The target is an RNA 2',3'-cyclic phosphodiesterase from Methanomassiliicoccales archaea. The site is a broad surface of strands, loops and helices, which a 93-residue minibinder engages with one strand, three helices and their connecting loops.

Target sequence: MRVTPLNQLHITLSFLGDVDTDRIPKICSELKLAFKDVGSFHLSVKGLGAFPNERHARIIWMGIEDGDVLASCAKIIERTLKRIGIRHDKKEFTPHITIARAKDVVYISRIIDDHRDDEFLNFDCSSINVMKSVLKPTGAEHSVICTIPLKQNV

Starting binder: GAPEQTINIMDNLAGSSRSARRFARTARRMQRLVKGAARRTAAANGGHPPPLSRAELEEGIRSLAYMRDNLAFSADDNALIEEMLRDHRRKLQ

This is the structural model for those sequences.
């Protein structure tokens, strides 16, 4: 079992895959415009879970309570990418924070049951990022390409 | 591997903010609990996780393929899903 390095914890909103480097500045500028009037929002990290399920756990995660605001952000991203002609896979949004990964199935149903309703963190989200990820034998190497600020609430 | 792009939230989850430090302590606690469970399962099977049956491998392929095709994941999670699909298919041969 490999745990996620604490400095790499994140919520994925969209997976773009391998996008031509020439398209990245347009993606960044159009997302900044699309999110210009989207306000900072509150998030609650709640509950422990697993994919595909707790009996066959492979990806162990912490959940997000009330993902409607994140789903709205994902829809804005989808519309923006479609408008500028960026091909991307249309996938169901399931907000989560991966904390550990297992190559073999692990028995963790009791731990998931004990922590299914735990409230771990509340915070305000004030930006989203376009990330470049390079997979290494030791894990992914992440770098921020651009940061999309959200409107500050008064 | 080839670079891949994602759009994510890392603010207040990772880094040096007060919120990120609080979350790190809780995440580390949960990671320790999950690793402990994995070690107990391996210890009960001579230091190795139990092998999957043919039926479990087939169900695993179906669920992993569903995850790959229908759910949004990070580059790390997608790489793991693909590795597990290759491993399960190899074990059925």
């Amino acid at each position: 079992m490999r745990v996620t390095p604490l400095n790499q914890l994140h919520i994925t909103l969209s997976f773009l895959g391998d996008v031509d480097t020439d398209r990245i500045p347009k993606i960044c500028s159009e997302l900044k415009l699309a999110f210009k009037d989207v306000g900072s929002f509150h998030l609650s990290v709640k509950g422990l879970g697993a994919f595909p399920n707790e009996r066959h756990a492979r990806i162990i995660w912490m959940g997000i309570e009330d993902g409607d605001v994140l789903a709205s952000c994902a829809k804005i991203i989808e519309r923006t990418l479609k408008r500028i002609g960026i091909r991307h896979d249309k996938k169901e949004f399931t907000p989560h924070i991966t904390i550990a990964r297992a190559k073999d199935v692990v028995y963790i149903s009791r731990i998931i049951d004990d922590h299914r309703d735990d409230e771990f963190l509340n915070f305000d989200c004030s930006s989203i990022n376009v990330m470049k990820s390079v997979l290494k034998p030791t894990g992914a190497e992440h770098s921020v390409i651009c940061t999309i600020p959200l409107k500050q609430n008064v | 591997g080839a670079p891949e792009q994602t759009i994510n939230i890392m603010d207040n989850l990772a880094g040096s903010s007060r919120s990120a430090r609080r979350f790190a302590r809780t995440a580390r606690r949960m990671q320790r609990l999950v690793k402990g469970a994995a070690r107990r399962t391996a210890a009960a099977n001579g230091g190795h996780p139990p092998p999957l049956s043919r039926a479990e491998l087939e169900e695993g392929i179906r669920s992993l393929a569903y995850m790959r095709d229908n759910l949004a994941f990070s580059a790390d999670d997608n790489a793991l899903i693909e590795e597990m699909l290759r491993d399960h298919r190899r074990k059925l041969q």

Every structure and outcome here is computed, with effects on binding inferred from modelled complexes rather than measured. Each step changes the parent, the best binder so far, and is compared with it. Changed residues always belong to the binder, and their contact partners to the target.

What happens on changing glutamine 5 to isoleucine, asparagine 12 to glutamine and methionine 30 to isoleucine? Strand residue Gln5 touches target Leu16 and Ile24, loop residue Asn12 meets Phe123, and Met30 in the first helix contacts Met62, His115 and Phe120.

Prediction: The combination is expected to boost binding and becomes the parent. The pose shifts, with Ile5 reaching Leu13, Leu31 and Ile77, Gln12 hydrogen-bonding to Ser126 and Ser127, and Ile30 adding Leu48 and Ile99. Fuller hydrophobic packing may help, though no change is tested alone.

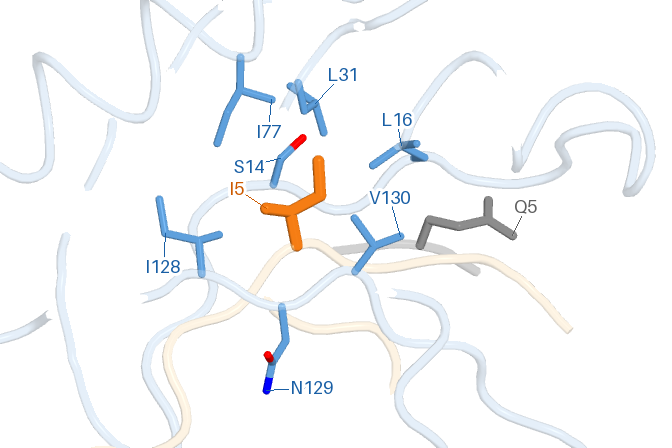
Glutamine 5 to isoleucine near target Leu16, Leu31 and Ile77, with the old binder overlaid on the new pose, the old side chain gray, the new orange and target residues blue. Only one of the repeated predictions is pictured each time, with dashes for its possible hydrogen bonds; only those that persist from model to model count as bonds in the text.

What about threonine 26 to valine, where the first helix rests on target Phe120?

Prediction: Binding is predicted to be unchanged, so the parent stays. Similarly shaped valine keeps the contact, suggesting that the hydroxyl matters little.

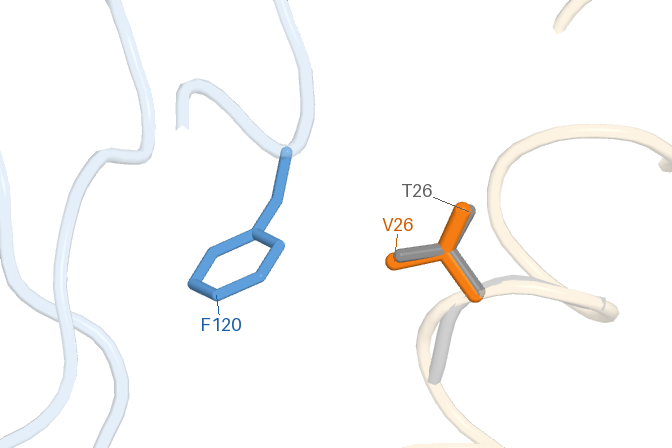
Threonine 26 to valine beside target Phe120.

How do phenylalanine 23 to histidine and phenylalanine 73 to glutamine fare? Phe23, in the first helix, lies against target Leu9, Met62, Phe120 and Leu121; loop residue Phe73 meets Phe51 and His96.

Prediction: The pair is predicted to be damaging and is dropped. His23 keeps only Leu121 of those partners while hydrogen-bonding to the Asn122 backbone, and Gln73 moves to Thr12. Polar groups probably replace the greasy rings poorly, but their separate costs are unknown.

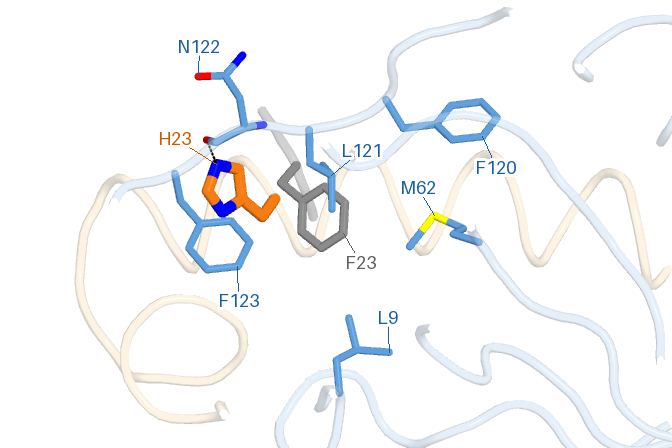
Phenylalanine 23 to histidine among target Leu9, Met62, Phe120 and Leu121.

What follows from isoleucine 9 to proline, proline 50 to glutamine and phenylalanine 73 to glutamate? Ile9 pairs its backbone with target Leu9 and touches Ile11, Ile97 and Phe123. In the loops, Pro50 meets Tyr107 and Phe73 meets Phe51 and His96.

Prediction: These are predicted to be tolerated, without displacing the parent. Pro9, lacking a backbone NH, loses the pairing and retains only Phe123. Gln50 has no consistent partner, and Glu73 touches Thr12 and His96. The contacts do not explain why these losses pass unpenalized.

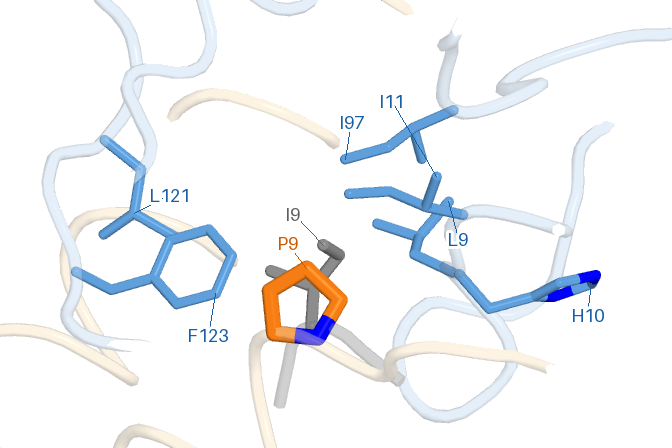
Isoleucine 9 to proline near target Leu9, Ile11 and Phe123.

What of arginine 28 to isoleucine, asparagine 45 to leucine and alanine 72 to lysine? Helical Arg28 touches target Leu6, while in the loops Asn45 grazes Tyr107 and Ala72 bonds backbone to backbone with Glu92.

Prediction: Together they are expected to diminish binding and are discarded. The original contacts persist, and Lys72 adds Lys91 and Phe93. Neighbouring lysines might repel, and binder Asp11 loses its bond to target Asn129, but the cause remains uncertain.

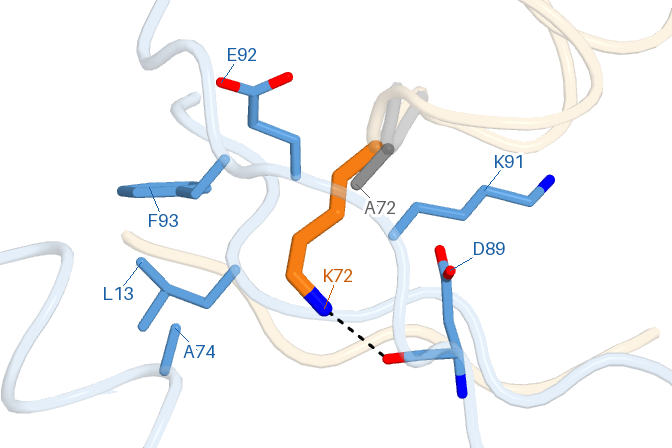
Alanine 72 to lysine near target Lys91, Glu92 and Phe93.

Does it matter if we change glutamate 4 to arginine and aspartate 76 to leucine? Strand residue Glu4 touches target Phe15 and pairs with the Met131 backbone; Asp76, in the third helix, lies against Arg101.

Prediction: The modelled effect is neutral, and the parent stands. Arg4 forms a salt bridge with Asp18 and pairs with Ser133, while Leu76 adds Leu135, Gly139 and Ala140. Contacts lost by neighbouring binder residues may offset these gains.

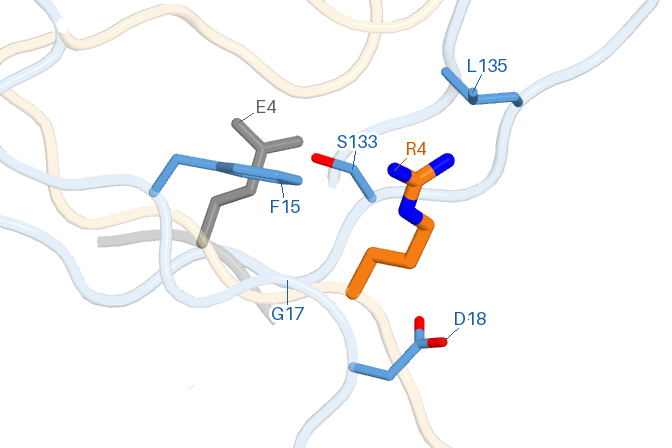
Glutamate 4 to arginine near target Phe15, Asp18 and Ser133.

And glycine 1 to proline, at a tip that only brushes target Lys132 and Ser133?

Prediction: It is predicted to be tolerated but is not kept. Pro1 bonds to the Val19 backbone and touches Thr21, perhaps too near a mobile chain end to count.

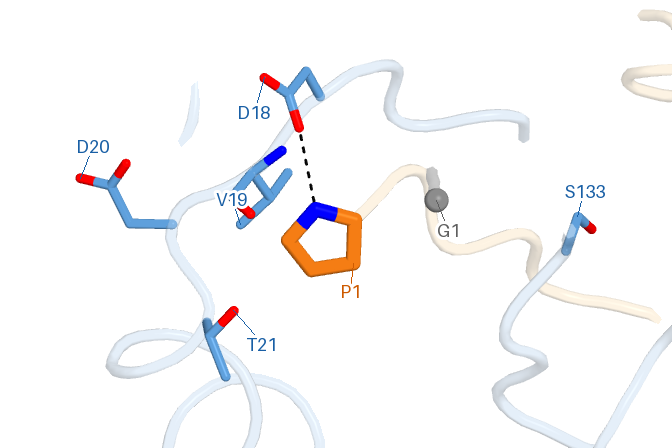
Glycine 1 to proline near target Val19, Thr21 and Ser133.

What does threonine 6 to asparagine do? This strand residue contacts target His10 and Met131 and pairs with the Asn129 backbone.

Prediction: This single change is predicted to be advantageous and enters the parent. Asn6 touches Phe15, pairs with Met131 and hydrogen-bonds to Ser133, while binder Glu4 now pairs with Ser133. The strand appears to slide along its partner, an alignment the new amide may help hold.

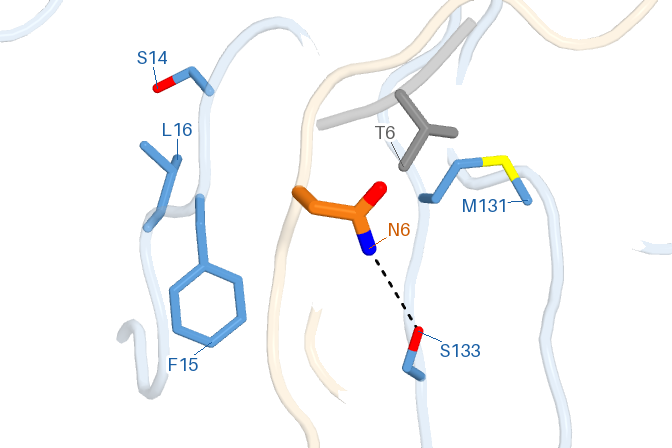
Threonine 6 to asparagine near target Phe15, Met131 and Ser133.

Where do leucine 33 to glutamate and leucine 80 to phenylalanine lead? Leu33, in the first helix, touches target His115; Leu80, in the third, meets Arg58, Arg101 and Lys103.

Prediction: The pair is computed to boost binding and is carried forward. Glu33 hydrogen-bonds to His115 and touches Ile111, while Phe80 adds Ile59 and Ala102. A carboxylate can partner histidine, and an aromatic face suits long basic side chains, so either may contribute.

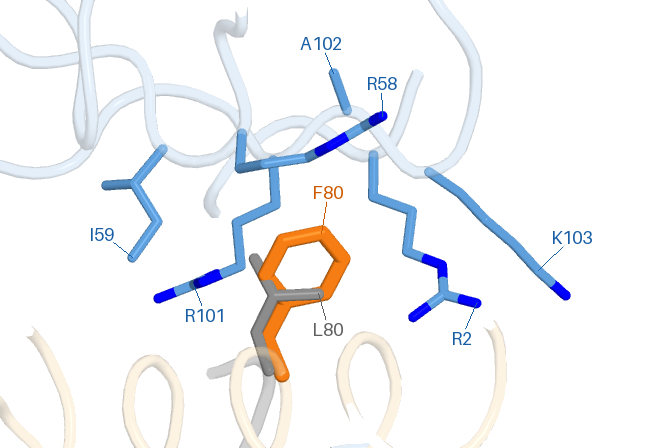
Leucine 80 to phenylalanine among target Arg58, Ile59, Arg101 and Lys103.

How about serine 19 to glutamate, where the first helix skims target Leu121 and Phe123?

Prediction: No shift in binding is expected, and the parent remains. Glu19 also makes only glancing contact, apparently finding no partner for its charge.

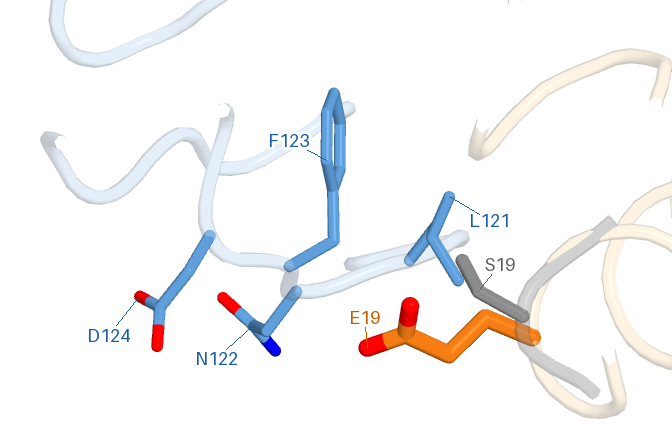
Serine 19 to glutamate near target Leu121, Asn122 and Phe123.

What comes of alanine 27 to methionine and arginine 28 to lysine? In the first helix, Ala27 is only just within reach of target Leu6, Leu9 and Met62, and Arg28 rests on Leu6.

Prediction: Both together are predicted to be tolerated, leaving the parent in place. Met27 settles against those residues and Ile99, and Lys28 keeps Leu6. There seems to be room here, though filling it brings no clear reward.

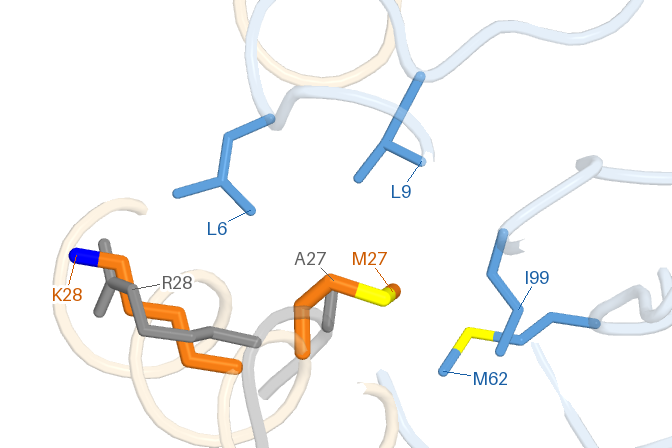
Alanine 27 to methionine and arginine 28 to lysine near target Leu6, Leu9, Met62 and Ile99.

What if we change aspartate 11 to glutamine and arginine 28 to aspartate? Loop residue Asp11 hydrogen-bonds to target Ser127 and Asn129, and Arg28 touches Leu6.

Prediction: Modelled binding holds level, and neither is adopted. Gln11 loses those bonds, while Asp28 keeps Leu6 despite the reversed charge. Neither the bonds nor the positive charge appears essential.

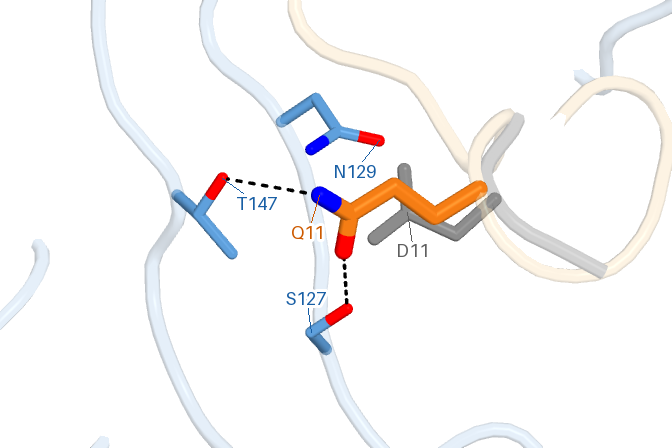
Aspartate 11 to glutamine near target Ser127, Asn129 and Thr147.

What results from isoleucine 30 to histidine, phenylalanine 73 to tyrosine and phenylalanine 80 to asparagine? Ile30 sits among target Leu48, Met62, Ile99, His115 and Phe120. Phe73 touches Phe51, Ile59 and His96, and Phe80 spans Arg58, Ile59 and Arg101 through Lys103.

Prediction: The set is predicted to be severely damaging and is rejected. His30 loses Leu48 and Ile99, Tyr73 moves to Phe15, Lys91 and Glu92, and Asn80 merely grazes Ala102. Losing packing in several places at once probably explains the size of the drop.

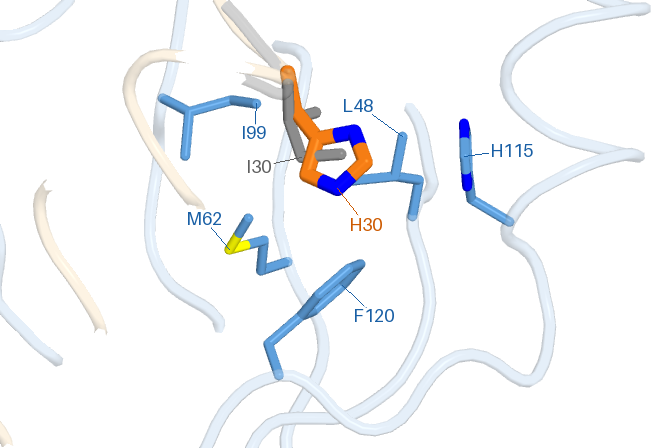
Isoleucine 30 to histidine among target Leu48, Met62, Ile99, His115 and Phe120.

How does the binder take proline 3 to glycine, phenylalanine 23 to methionine and methionine 84 to glutamine? Pro3 touches target Lys132, Phe23 meets Leu9, Val45, Met62, Ile97 and Leu121, and Met84, in the third helix, contacts Arg58 and Lys103.

Prediction: The changes are predicted to be tolerated, and the parent continues. Gly3 makes little contact, Met23 retains Leu9, Ile97 and Leu121, and Gln84 hydrogen-bonds to Arg58. Position 23 may need hydrophobic bulk more than a ring.

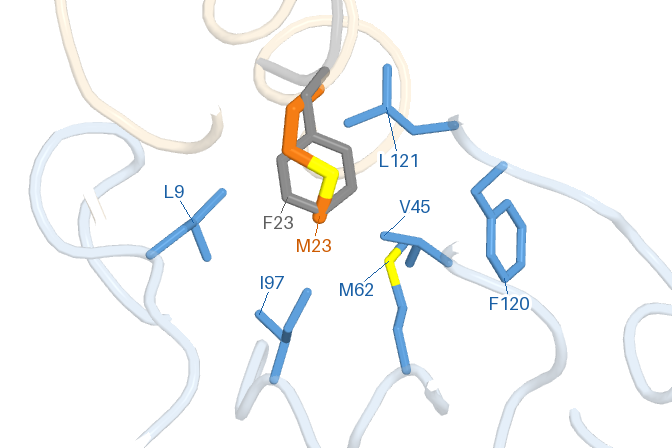
Phenylalanine 23 to methionine near target Leu9, Ile97 and Leu121.

What about methionine 10 to valine, methionine 67 to valine and phenylalanine 80 to tyrosine? Loop residue Met10 touches target Gln8, His10 and Met131, Met67 in the second helix meets Phe51 and Pro52, and Phe80 occupies the patch around Arg58 and Arg101.

Prediction: The computed effect is neutral, so none is retained. Val10 keeps Met131 and Val67 keeps Pro52. Tyr80 preserves most of the ring's packing, likely the important part, and hydrogen-bonds to the Ala102 and Lys103 backbones.

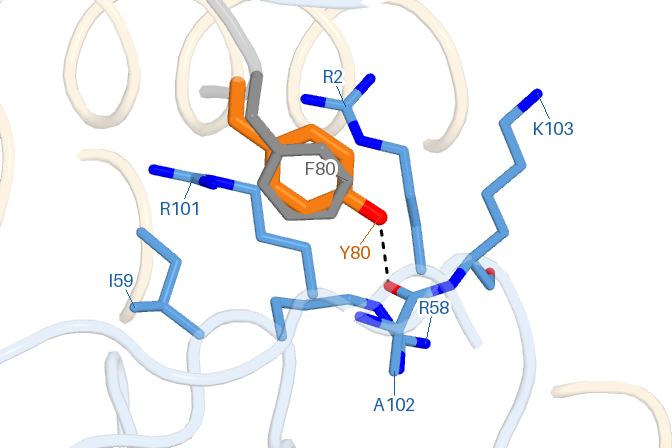
Phenylalanine 80 to tyrosine near target Arg58, Arg101, Ala102 and Lys103.

What happens with proline 3 to aspartate and asparagine 8 to glycine? Pro3 lies against target Lys132, while strand residue Asn8 touches His10 and pairs with Asn129.

Prediction: Binding is expected to stay similar, and the parent is kept. Asp3 gains a salt bridge to Lys132 and bonds to Val19 and Thr21; Gly8 keeps only the backbone pairing. Lost strand packing, and binder Glu4 approaching like-charged target Asp18, may cancel the gains.

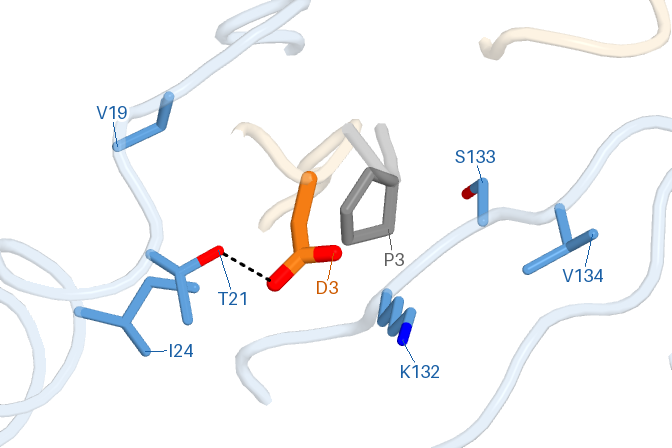
Proline 3 to aspartate near target Val19, Thr21 and Lys132.

And alanine 24 to glutamine, leucine 71 to glutamine and alanine 75 to valine? Helical Ala24 touches target Leu6, loop residue Leu71 meets Glu92, and Ala75 in the third helix brushes Phe15, Ser133 and Leu135.

Prediction: They are predicted to be tolerated but are not taken up. Gln24 keeps Leu6, Gln71 hydrogen-bonds to Thr94, and Val75 packs more closely on its partners. Contacts rearrange near the binder's tip, possibly offsetting these additions.

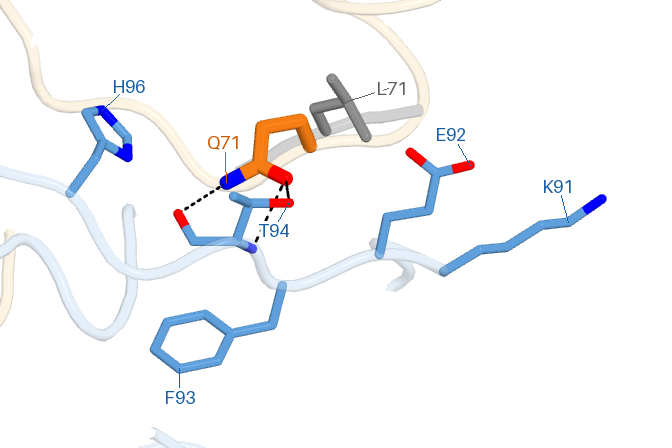
Leucine 71 to glutamine near target Glu92, Phe93 and Thr94.

The best design overall carries Ile5, Asn6, Gln12, Ile30, Glu33 and Phe80. Its interface is confidently modelled, and it is predicted to bind far better than the start.

Final binder: GAPEININIMDQLAGSSRSARRFARTARRIQREVKGAARRTAAANGGHPPPLSRAELEEGIRSLAYMRDNLAFSADDNAFIEEMLRDHRRKLQ

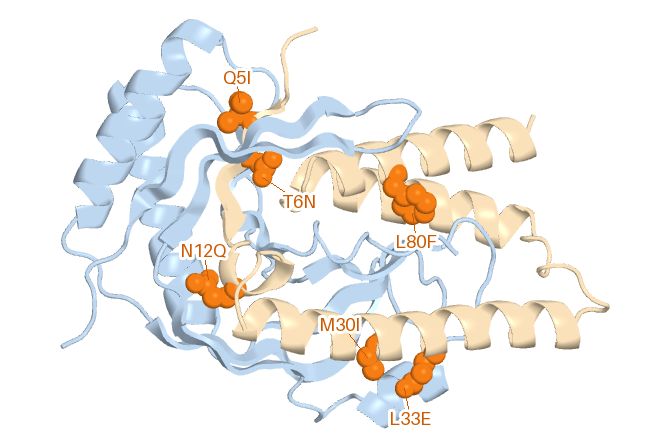
The final complex, with the target pale blue, the binder pale orange and side chains that differ from the start as orange spheres.

What, then, does this target want? The predictions favor a binder strand that pairs with the target backbone along Ile11 to Gly17 and Asn129 to Ser133. In the final model, binder Ile5 and Ile7 supply hydrophobic packing around target Leu16, and Asn6, the only change beneficial in isolation, bonds to Ser133.

They also favor hydrophobic side chains at binder positions 23 and 30, facing the patch around target Met62, and an aromatic ring at 80 between Arg58 and Arg101. Binder Glu33 offers target His115 a polar partner, and the unchanged Asp77 forms a salt bridge with Arg101.

The combinations to avoid are those that put polar residues at binder positions 23 or 30, or a small polar one at 80. Lysine at 72 is suspect too, although each of these was tried only alongside other changes. Extra contacts at the binder's tip bring no predicted gain.